Biochemist: How does a small helical protein hold on to a surface that mixes hydrophobic side chains, charges of both signs and exposed backbone? That is the problem posed by this site on a putative quinol monooxygenase from Mycobacterium sp.

The target sequence is: MAANNEVVLIAEATALPGKHDDLRHAFDILVRQTRAEEGVNAFILHEARDKPGHFMLYEVYRDQSAVEAHFATAHFGAIVKALAEFAEGGVPRLTYYTETGS

The starting minibinder is: DEERRRRIREFKRLAFKIYVQFHDLAEAYEKYGSASGVSLDELEEVLRAFEEHIREFEREQRVDKDDPEAREAIRIFRSFYRAMRRAYEKLRRR

Structure prediction before any mutation:
């Protein structure tokens, strides 16, 4: 039938000094709300072991349409606002990945 | 180089600001309709500004440089544009 259309997205952000807990809280809310989305196959928050306040989200979407649906949610709008206030640079780094099949 | 990386960062910052503007206006309109003080025309103007921001950045990148980071940013924000367009159309049809 069709090839695997899954989209892997890595999102990273580093909290501003003194904003670690605020940013973590915002990400925790995002994770809970994103789990309700049908097209999201994985959405897992990580924190760097040796860099407290540096967060990474491992995100797997059923297809590109599911990515765009996620971007349209109220909770995605909320995290974009939180990043502007609590993250270095005020924006996340978003990178598309392709699974190697290993 | 450093100037190119700064330009990409600036592109992203403004793109996210416009996204937030659209998101807030669309949310208010969805919740309160015309009582929000937000019109569909205003939503479409913000959406158009977002697309023009991407197109302007694209034109700047055509000066004989094929920067993978810039291309990825454009792809990502065109996905944001499609999401915003879809949300706008849903509101317009109500």
């Amino acid at each position: 039938m069709a090839a695997n259309n899954e989209v892997v997205l890595i999102a990273e952000a580093t909290a501003l000094p003194g904003k670690h807990d605020d940013l973590r809280h915002a990400f925790d809310i995002l994770v809970r709300q994103t789990r309700a989305e049908e097209g999201v196959n994985a959405f897992i928050l990580h924190e760097a072991r040796d860099k407290p306040g540096h967060f990474m989200l491992y995100e797997v979407y059923r297809d590109q349409s599911a990515v765009e649906a996620h971007f349209a949610t109220a909770h995605f709008g909320a995290i974009v606002k939180a990043l502007a206030e609590f993250a270095e640079g005020g924006v996340p780094r978003l990178t598309y990945y392709t699974e190697t099949g290993s | 180089d450093e100037e190119r990386r700064r330009r990409i960062r600036e592109f992203k910052r403004l793109a996210f600001k416009i996204y937030v503007q659209f998101h807030d206006l669309a949310e208010a309109y969805e919740k309160y309709g015309s009582a929000s003080g937000v019109s569909l025309d205003e939503l479409e103007e913000v959406l158009r500004a977002f697309e023009e921001h991407i197109r302007e950045f694209e034109r700047e990148q055509r000066v004989d440089k094929d920067d993978p980071e810039a291309r990825e940013a454009i792809r990502i924000f065109r996905s944001f544009y499609r999401a915003m367009r879809r949300a706008y159309e849903k509101l317009r049809r109500r």

Structural biologist: The binder sets its helices 1 and 3 against helical, loop and strand residues of the target. Every structure here, like every gain, loss or lack of change, is a computational estimate and not a measurement. Each variant is compared with the current lead, initially the starting design.

Biochemist: What does I76A do in the binder's helix 3?

Structural biologist: It is predicted to be deleterious. The isoleucine rests against L94 and Y96 on a target strand, whereas alanine reaches only Y96. The shorter side chain probably leaves a hydrophobic patch poorly covered.

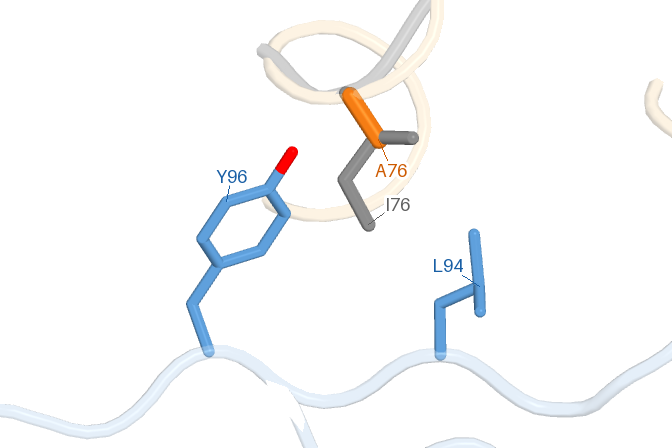
The I76A substitution, with the old side chain in gray, the new one in orange and target residues L94 and Y96 in blue. Each close-up shows one of several predicted models, with close polar atoms joined by dashes; the text counts only contacts that most of the models share.

Biochemist: And R82K, further along that helix?

Structural biologist: This is also predicted to be deleterious. Arginine lies against the target's E68 and forms a salt bridge with it. Lysine keeps the contact but loses the bridge despite having the same charge, although that alone does not establish the cause.

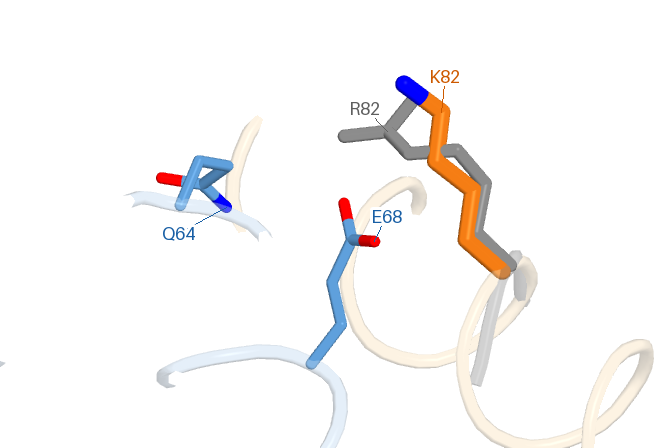
The R82K substitution with target residues Q64 and E68.

Biochemist: How does D24S in helix 1 fare?

Structural biologist: The prediction is a deleterious effect. The aspartate's salt bridge with target K81 gives way to a hydrogen bond from serine. A neutral hydroxyl is probably a poorer partner for that lysine than a carboxylate.

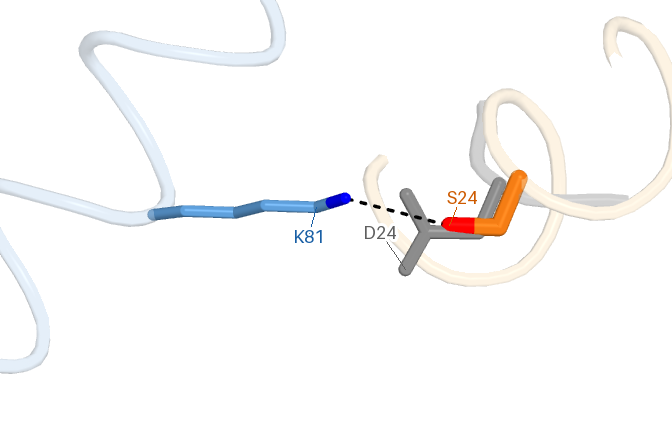
The D24S substitution beside target residue K81.

Biochemist: What about F16D, in the same helix?

Structural biologist: It is predicted to be strongly deleterious. The phenylalanine nestles against the target's V80, V91 and P92, and with aspartate the binder can no longer be placed reliably. There are thus no new contacts to interpret, but trading an aromatic ring for a charge on a nonpolar patch is likely to be costly.

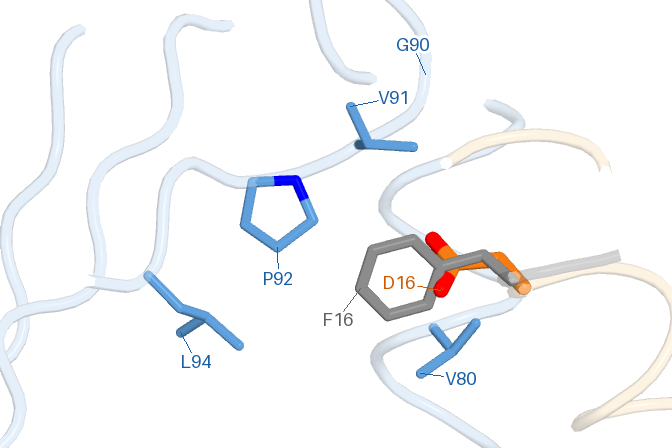
The F16D substitution with target residues V80, G90, V91, P92 and L94.

Biochemist: What happens with E27Q?

Structural biologist: The effect is predicted to be neutral, so it is not carried forward. This helix 1 glutamate has no consistent partner on the target, and glutamine only grazes the target's A74. The position seems too peripheral for its charge to matter much.

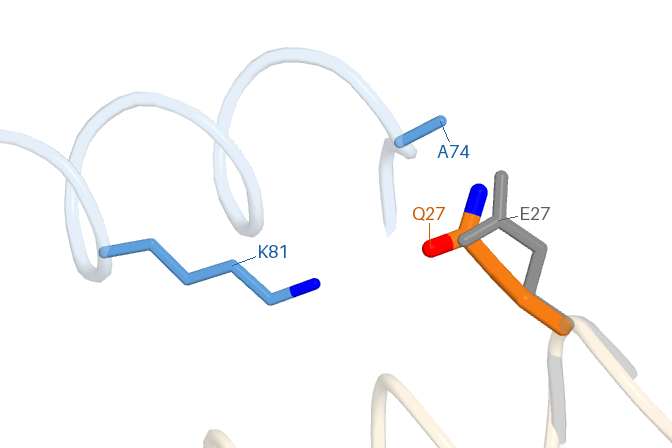
The E27Q substitution with target residues A74 and K81.

Biochemist: And K12A, earlier in helix 1?

Structural biologist: That variant is predicted to be deleterious. Lysine and alanine both merely brush the target's V91, while elsewhere the binder's E72 shifts its packing from target T95 to Y96. These small changes do not clearly explain the result.

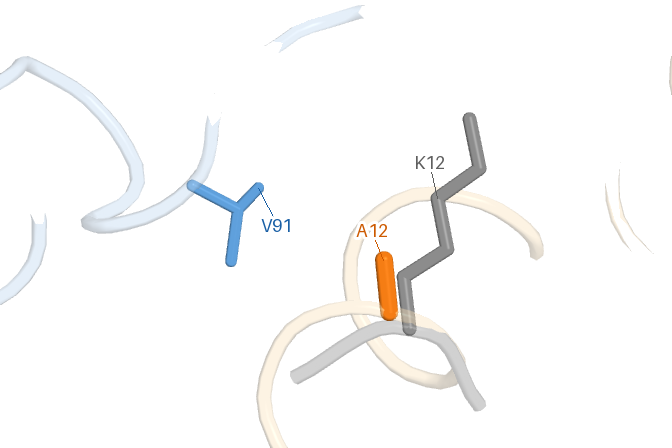
The K12A substitution near target residue V91.

Biochemist: What is the effect of F80W in helix 3?

Structural biologist: Tryptophan is predicted to be deleterious here. The phenylalanine fits among the target's F71, F76 and L94. The larger ring keeps both aromatic neighbours but exchanges L94 for target V80, and the binder's V20 loses its own contact with that valine. The added bulk appears to disturb the existing packing.

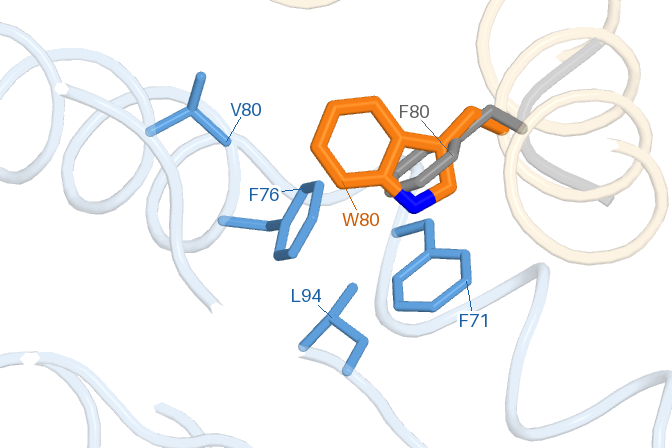
The F80W substitution among target residues F71, F76, V80 and L94.

Biochemist: What about E72N, also in helix 3?

Structural biologist: It is predicted to be strongly beneficial, and this variant becomes the current lead. Glutamate lies against the target's T95 and hydrogen-bonds to the backbone of Y96. Asparagine does the same and also bonds to the backbone of target L94. An amide can both donate and accept hydrogen bonds, while a carboxylate only accepts, so asparagine plausibly makes a better match for the carbonyl and NH groups of an exposed strand.

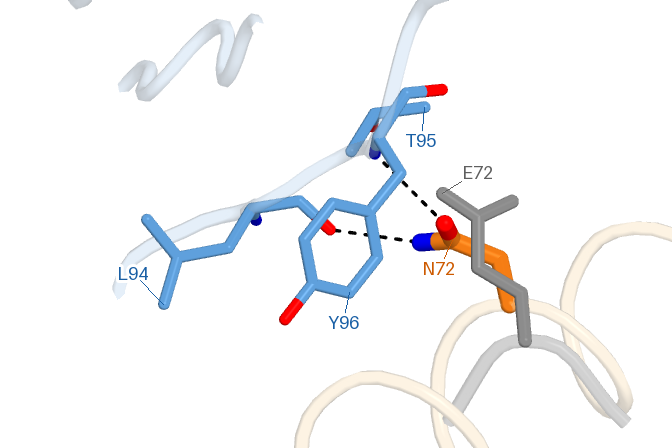
The E72N substitution with target residues L94, T95 and Y96.

Biochemist: With N72 in the binder, how does F80W behave?

Structural biologist: Now it is predicted to be strongly deleterious. Tryptophan again swaps target L94 for V80, which the binder's V20 again stops touching. The binder's A83 gains contact with target A72, but its N72 no longer rests against T95. One reading is that the bulky ring changes how helix 3 sits, with effects reaching the strand.

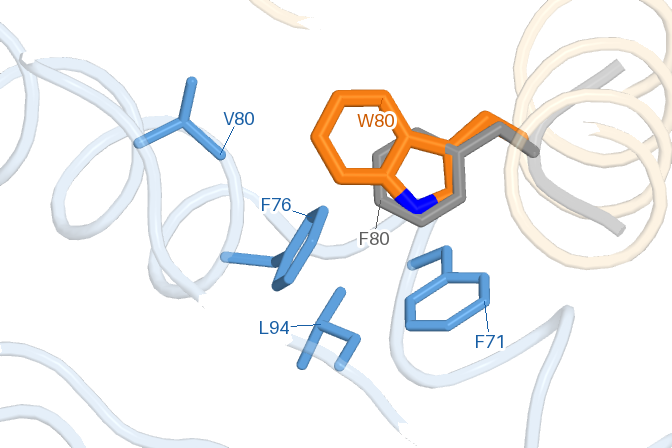
The F80W substitution with target residues F71, F76, V80 and L94.

Biochemist: And R82A?

Structural biologist: A neutral effect is predicted, and the current lead keeps its arginine. Alanine still touches the target's E68 but cannot form the salt bridge. Since lysine also loses that bridge, its loss is not a sufficient explanation for R82K. The backgrounds differ at binder position 72, which may matter, but the contacts do not settle it.

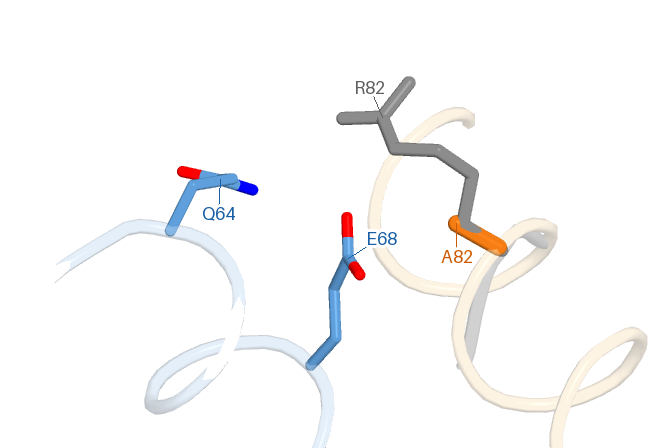
The R82A substitution with target residues Q64 and E68.

Biochemist: What does the neighbouring substitution A83D do?

Structural biologist: It is predicted to be strongly deleterious. The alanine sits against the target's E68 and F71, and the aspartate variant yields no trustworthy arrangement of the complex. A carboxylate there would presumably face both repulsion from E68 and the cost of shedding water beside an aromatic ring.

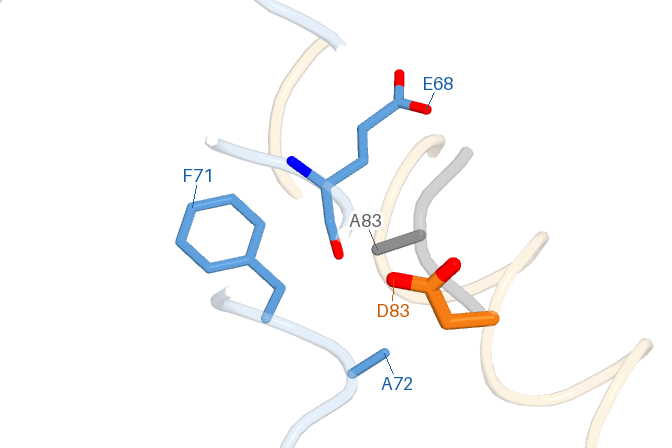
The A83D substitution with target residues E68, F71 and A72.

Biochemist: Back in helix 1, what about D24Y?

Structural biologist: The predicted effect is strongly deleterious. Tyrosine lies along the target's K81 and hydrogen-bonds to it, but the salt bridge is gone. Serine and tyrosine both offer a hydroxyl and both fall short, which suggests that the negative charge matters. Tyrosine's size may add to the penalty.

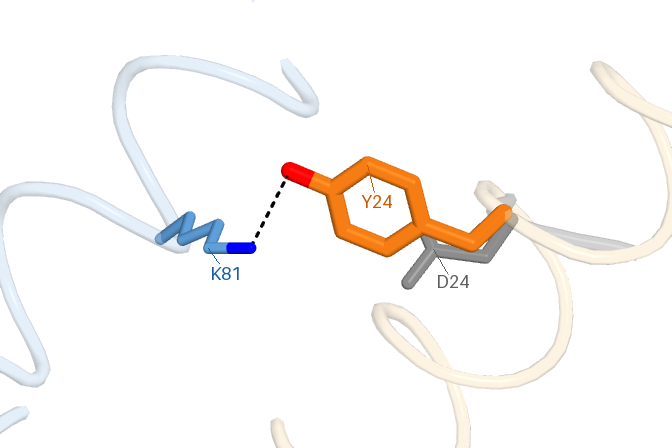
The D24Y substitution beside target residue K81.

Biochemist: How does N72F fare?

Structural biologist: This too is predicted to be strongly deleterious. The asparagine's bonds to the target backbone at L94 and Y96 disappear, along with its contact with T95, and phenylalanine finds no lasting partner. Its ring has no polar group to offer the strand, which probably accounts for the loss.

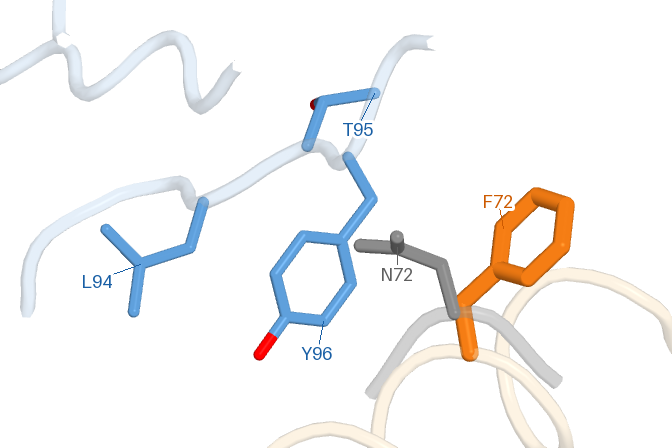
The N72F substitution with target residues L94, T95 and Y96.

Biochemist: And R86K, later in helix 3?

Structural biologist: It is predicted to be neutral and is not retained. Either residue forms a salt bridge with the target's E68, so both ways of presenting a positive charge seem to serve here.

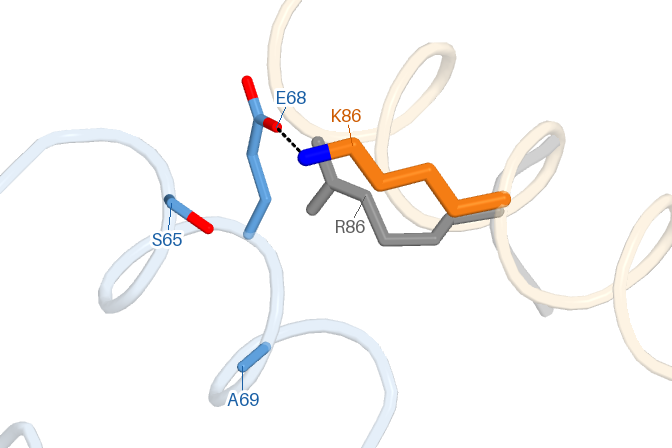
The R86K substitution with target residues S65, E68 and A69.

Biochemist: What happens with K12E?

Structural biologist: This variant is predicted to be beneficial and becomes the current lead, carrying E12 alongside N72. Lysine only skims the target's V91, P92 and R93, whereas glutamate forms a salt bridge with R93. The binder's R13 also gains contact with V91, though its R9 comes close to the similarly charged R93. Because alanine at position 12 is deleterious in the starting design, the gain more likely reflects the new charge pair than simple removal of lysine.

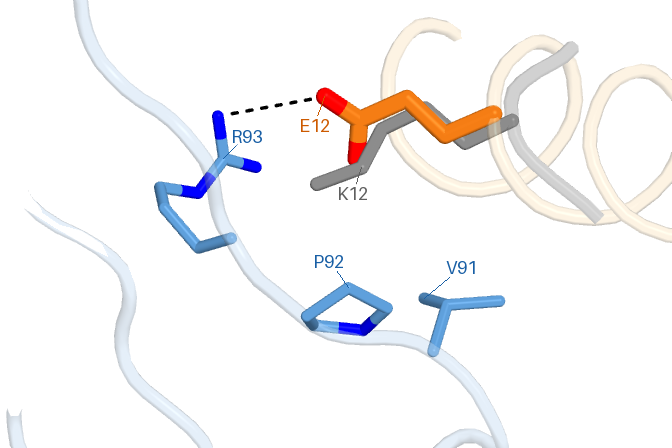
The K12E substitution with target residues V91, P92 and R93.

Biochemist: What about I76V?

Structural biologist: The prediction is neutral, so isoleucine stays. Valine is one carbon smaller yet still reaches both L94 and Y96 of the target. Set beside the alanine result, this suggests that the position needs enough hydrophobic bulk to reach L94.

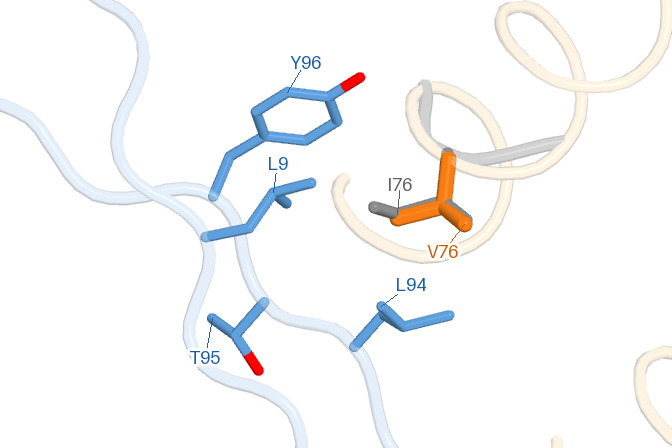
The I76V substitution with target residues L9, L94, T95 and Y96.

Biochemist: How does R86K behave now that the binder has E12?

Structural biologist: Again it is predicted to be neutral, and the current lead is unchanged. Lysine preserves the arginine's salt bridge to target E68 in this background as well.

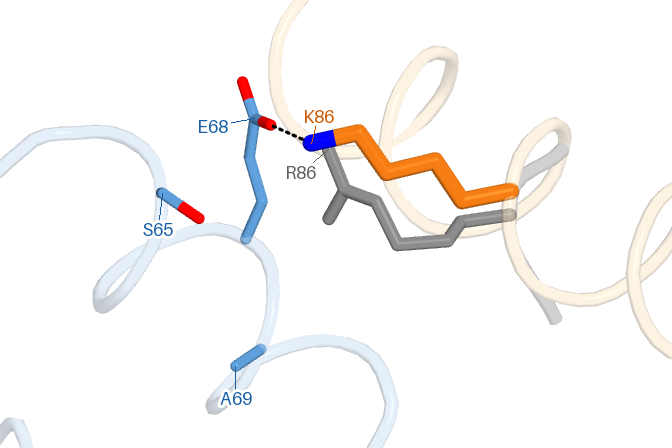
The R86K substitution alongside target residues S65, E68 and A69.

Biochemist: And E69R in helix 3?

Structural biologist: The reversal is predicted to be neutral and is not adopted. Glutamate forms a salt bridge with the target's R93, while arginine makes no persistent contact. That bridge seems dispensable, perhaps because the binder's E12 also pairs with R93.

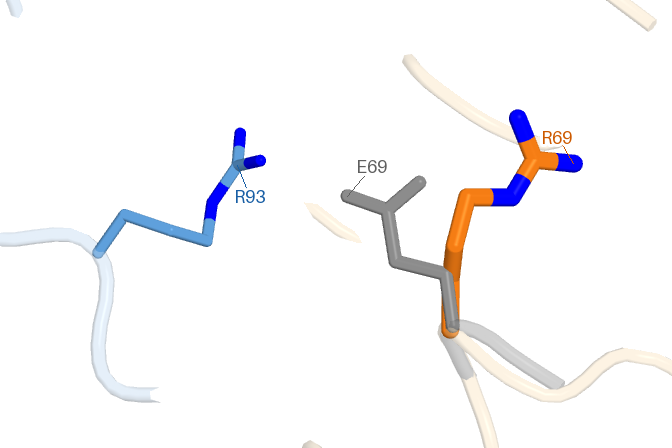
The E69R substitution with target residue R93.

Biochemist: What does N72M do?

Structural biologist: Methionine is predicted to be deleterious. It touches the target's Y96 but gives up the asparagine's backbone hydrogen bonds and its contact with T95. Other binder residues shift too: E12 trades its bridge with R93 for a hydrogen bond to Y96, Y19 loses its bond to the backbone of target F71, and V20 leaves target K81. New contacts, from binder F16 to target L94 and binder A73 to target Y96, apparently do not compensate.

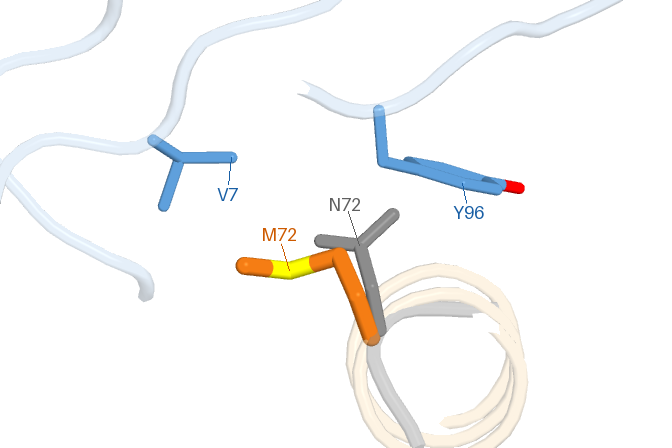
The N72M substitution, with the old binder laid onto the new pose and target residues V7 and Y96 drawn.

Biochemist: Which design comes out best overall?

Structural biologist: The one carrying E72N and K12E, which is predicted to be far better than the start and has a confidently modelled interface.

Its sequence is: DEERRRRIREFERLAFKIYVQFHDLAEAYEKYGSASGVSLDELEEVLRAFEEHIREFEREQRVDKDDPEARNAIRIFRSFYRAMRRAYEKLRRR

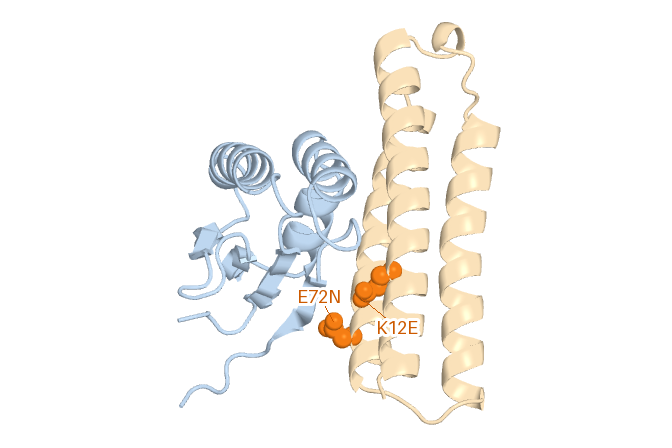
The whole final complex, with the target in pale blue, the binder in pale orange and the side chains changed by K12E and E72N as orange spheres.

Biochemist: So what does this target want from a binder?

Structural biologist: The predictions favor a closely fitted hydrophobic centre. On the binder, that means F16 against the target's V80, V91 and P92, F80 against F71, F76 and L94, isoleucine or valine at 76 to reach L94 and Y96, and a small alanine at 83. The binder's Y19 and V20 also line the modelled interface, though no variant replaces them.

Around that centre, they favor asparagine at binder position 72 to pair with the strand backbone, and acidic residues at 12 and 24 facing the target's R93 and K81. Binder position 86 accepts arginine or lysine, 27 and 69 tolerate the substitutions tried, and the evidence at 82 is mixed. They disfavor aspartate at 16 or 83, tryptophan at 80, alanine at 12 or 76, uncharged replacements at 24, and hydrophobic side chains in place of the amide at 72.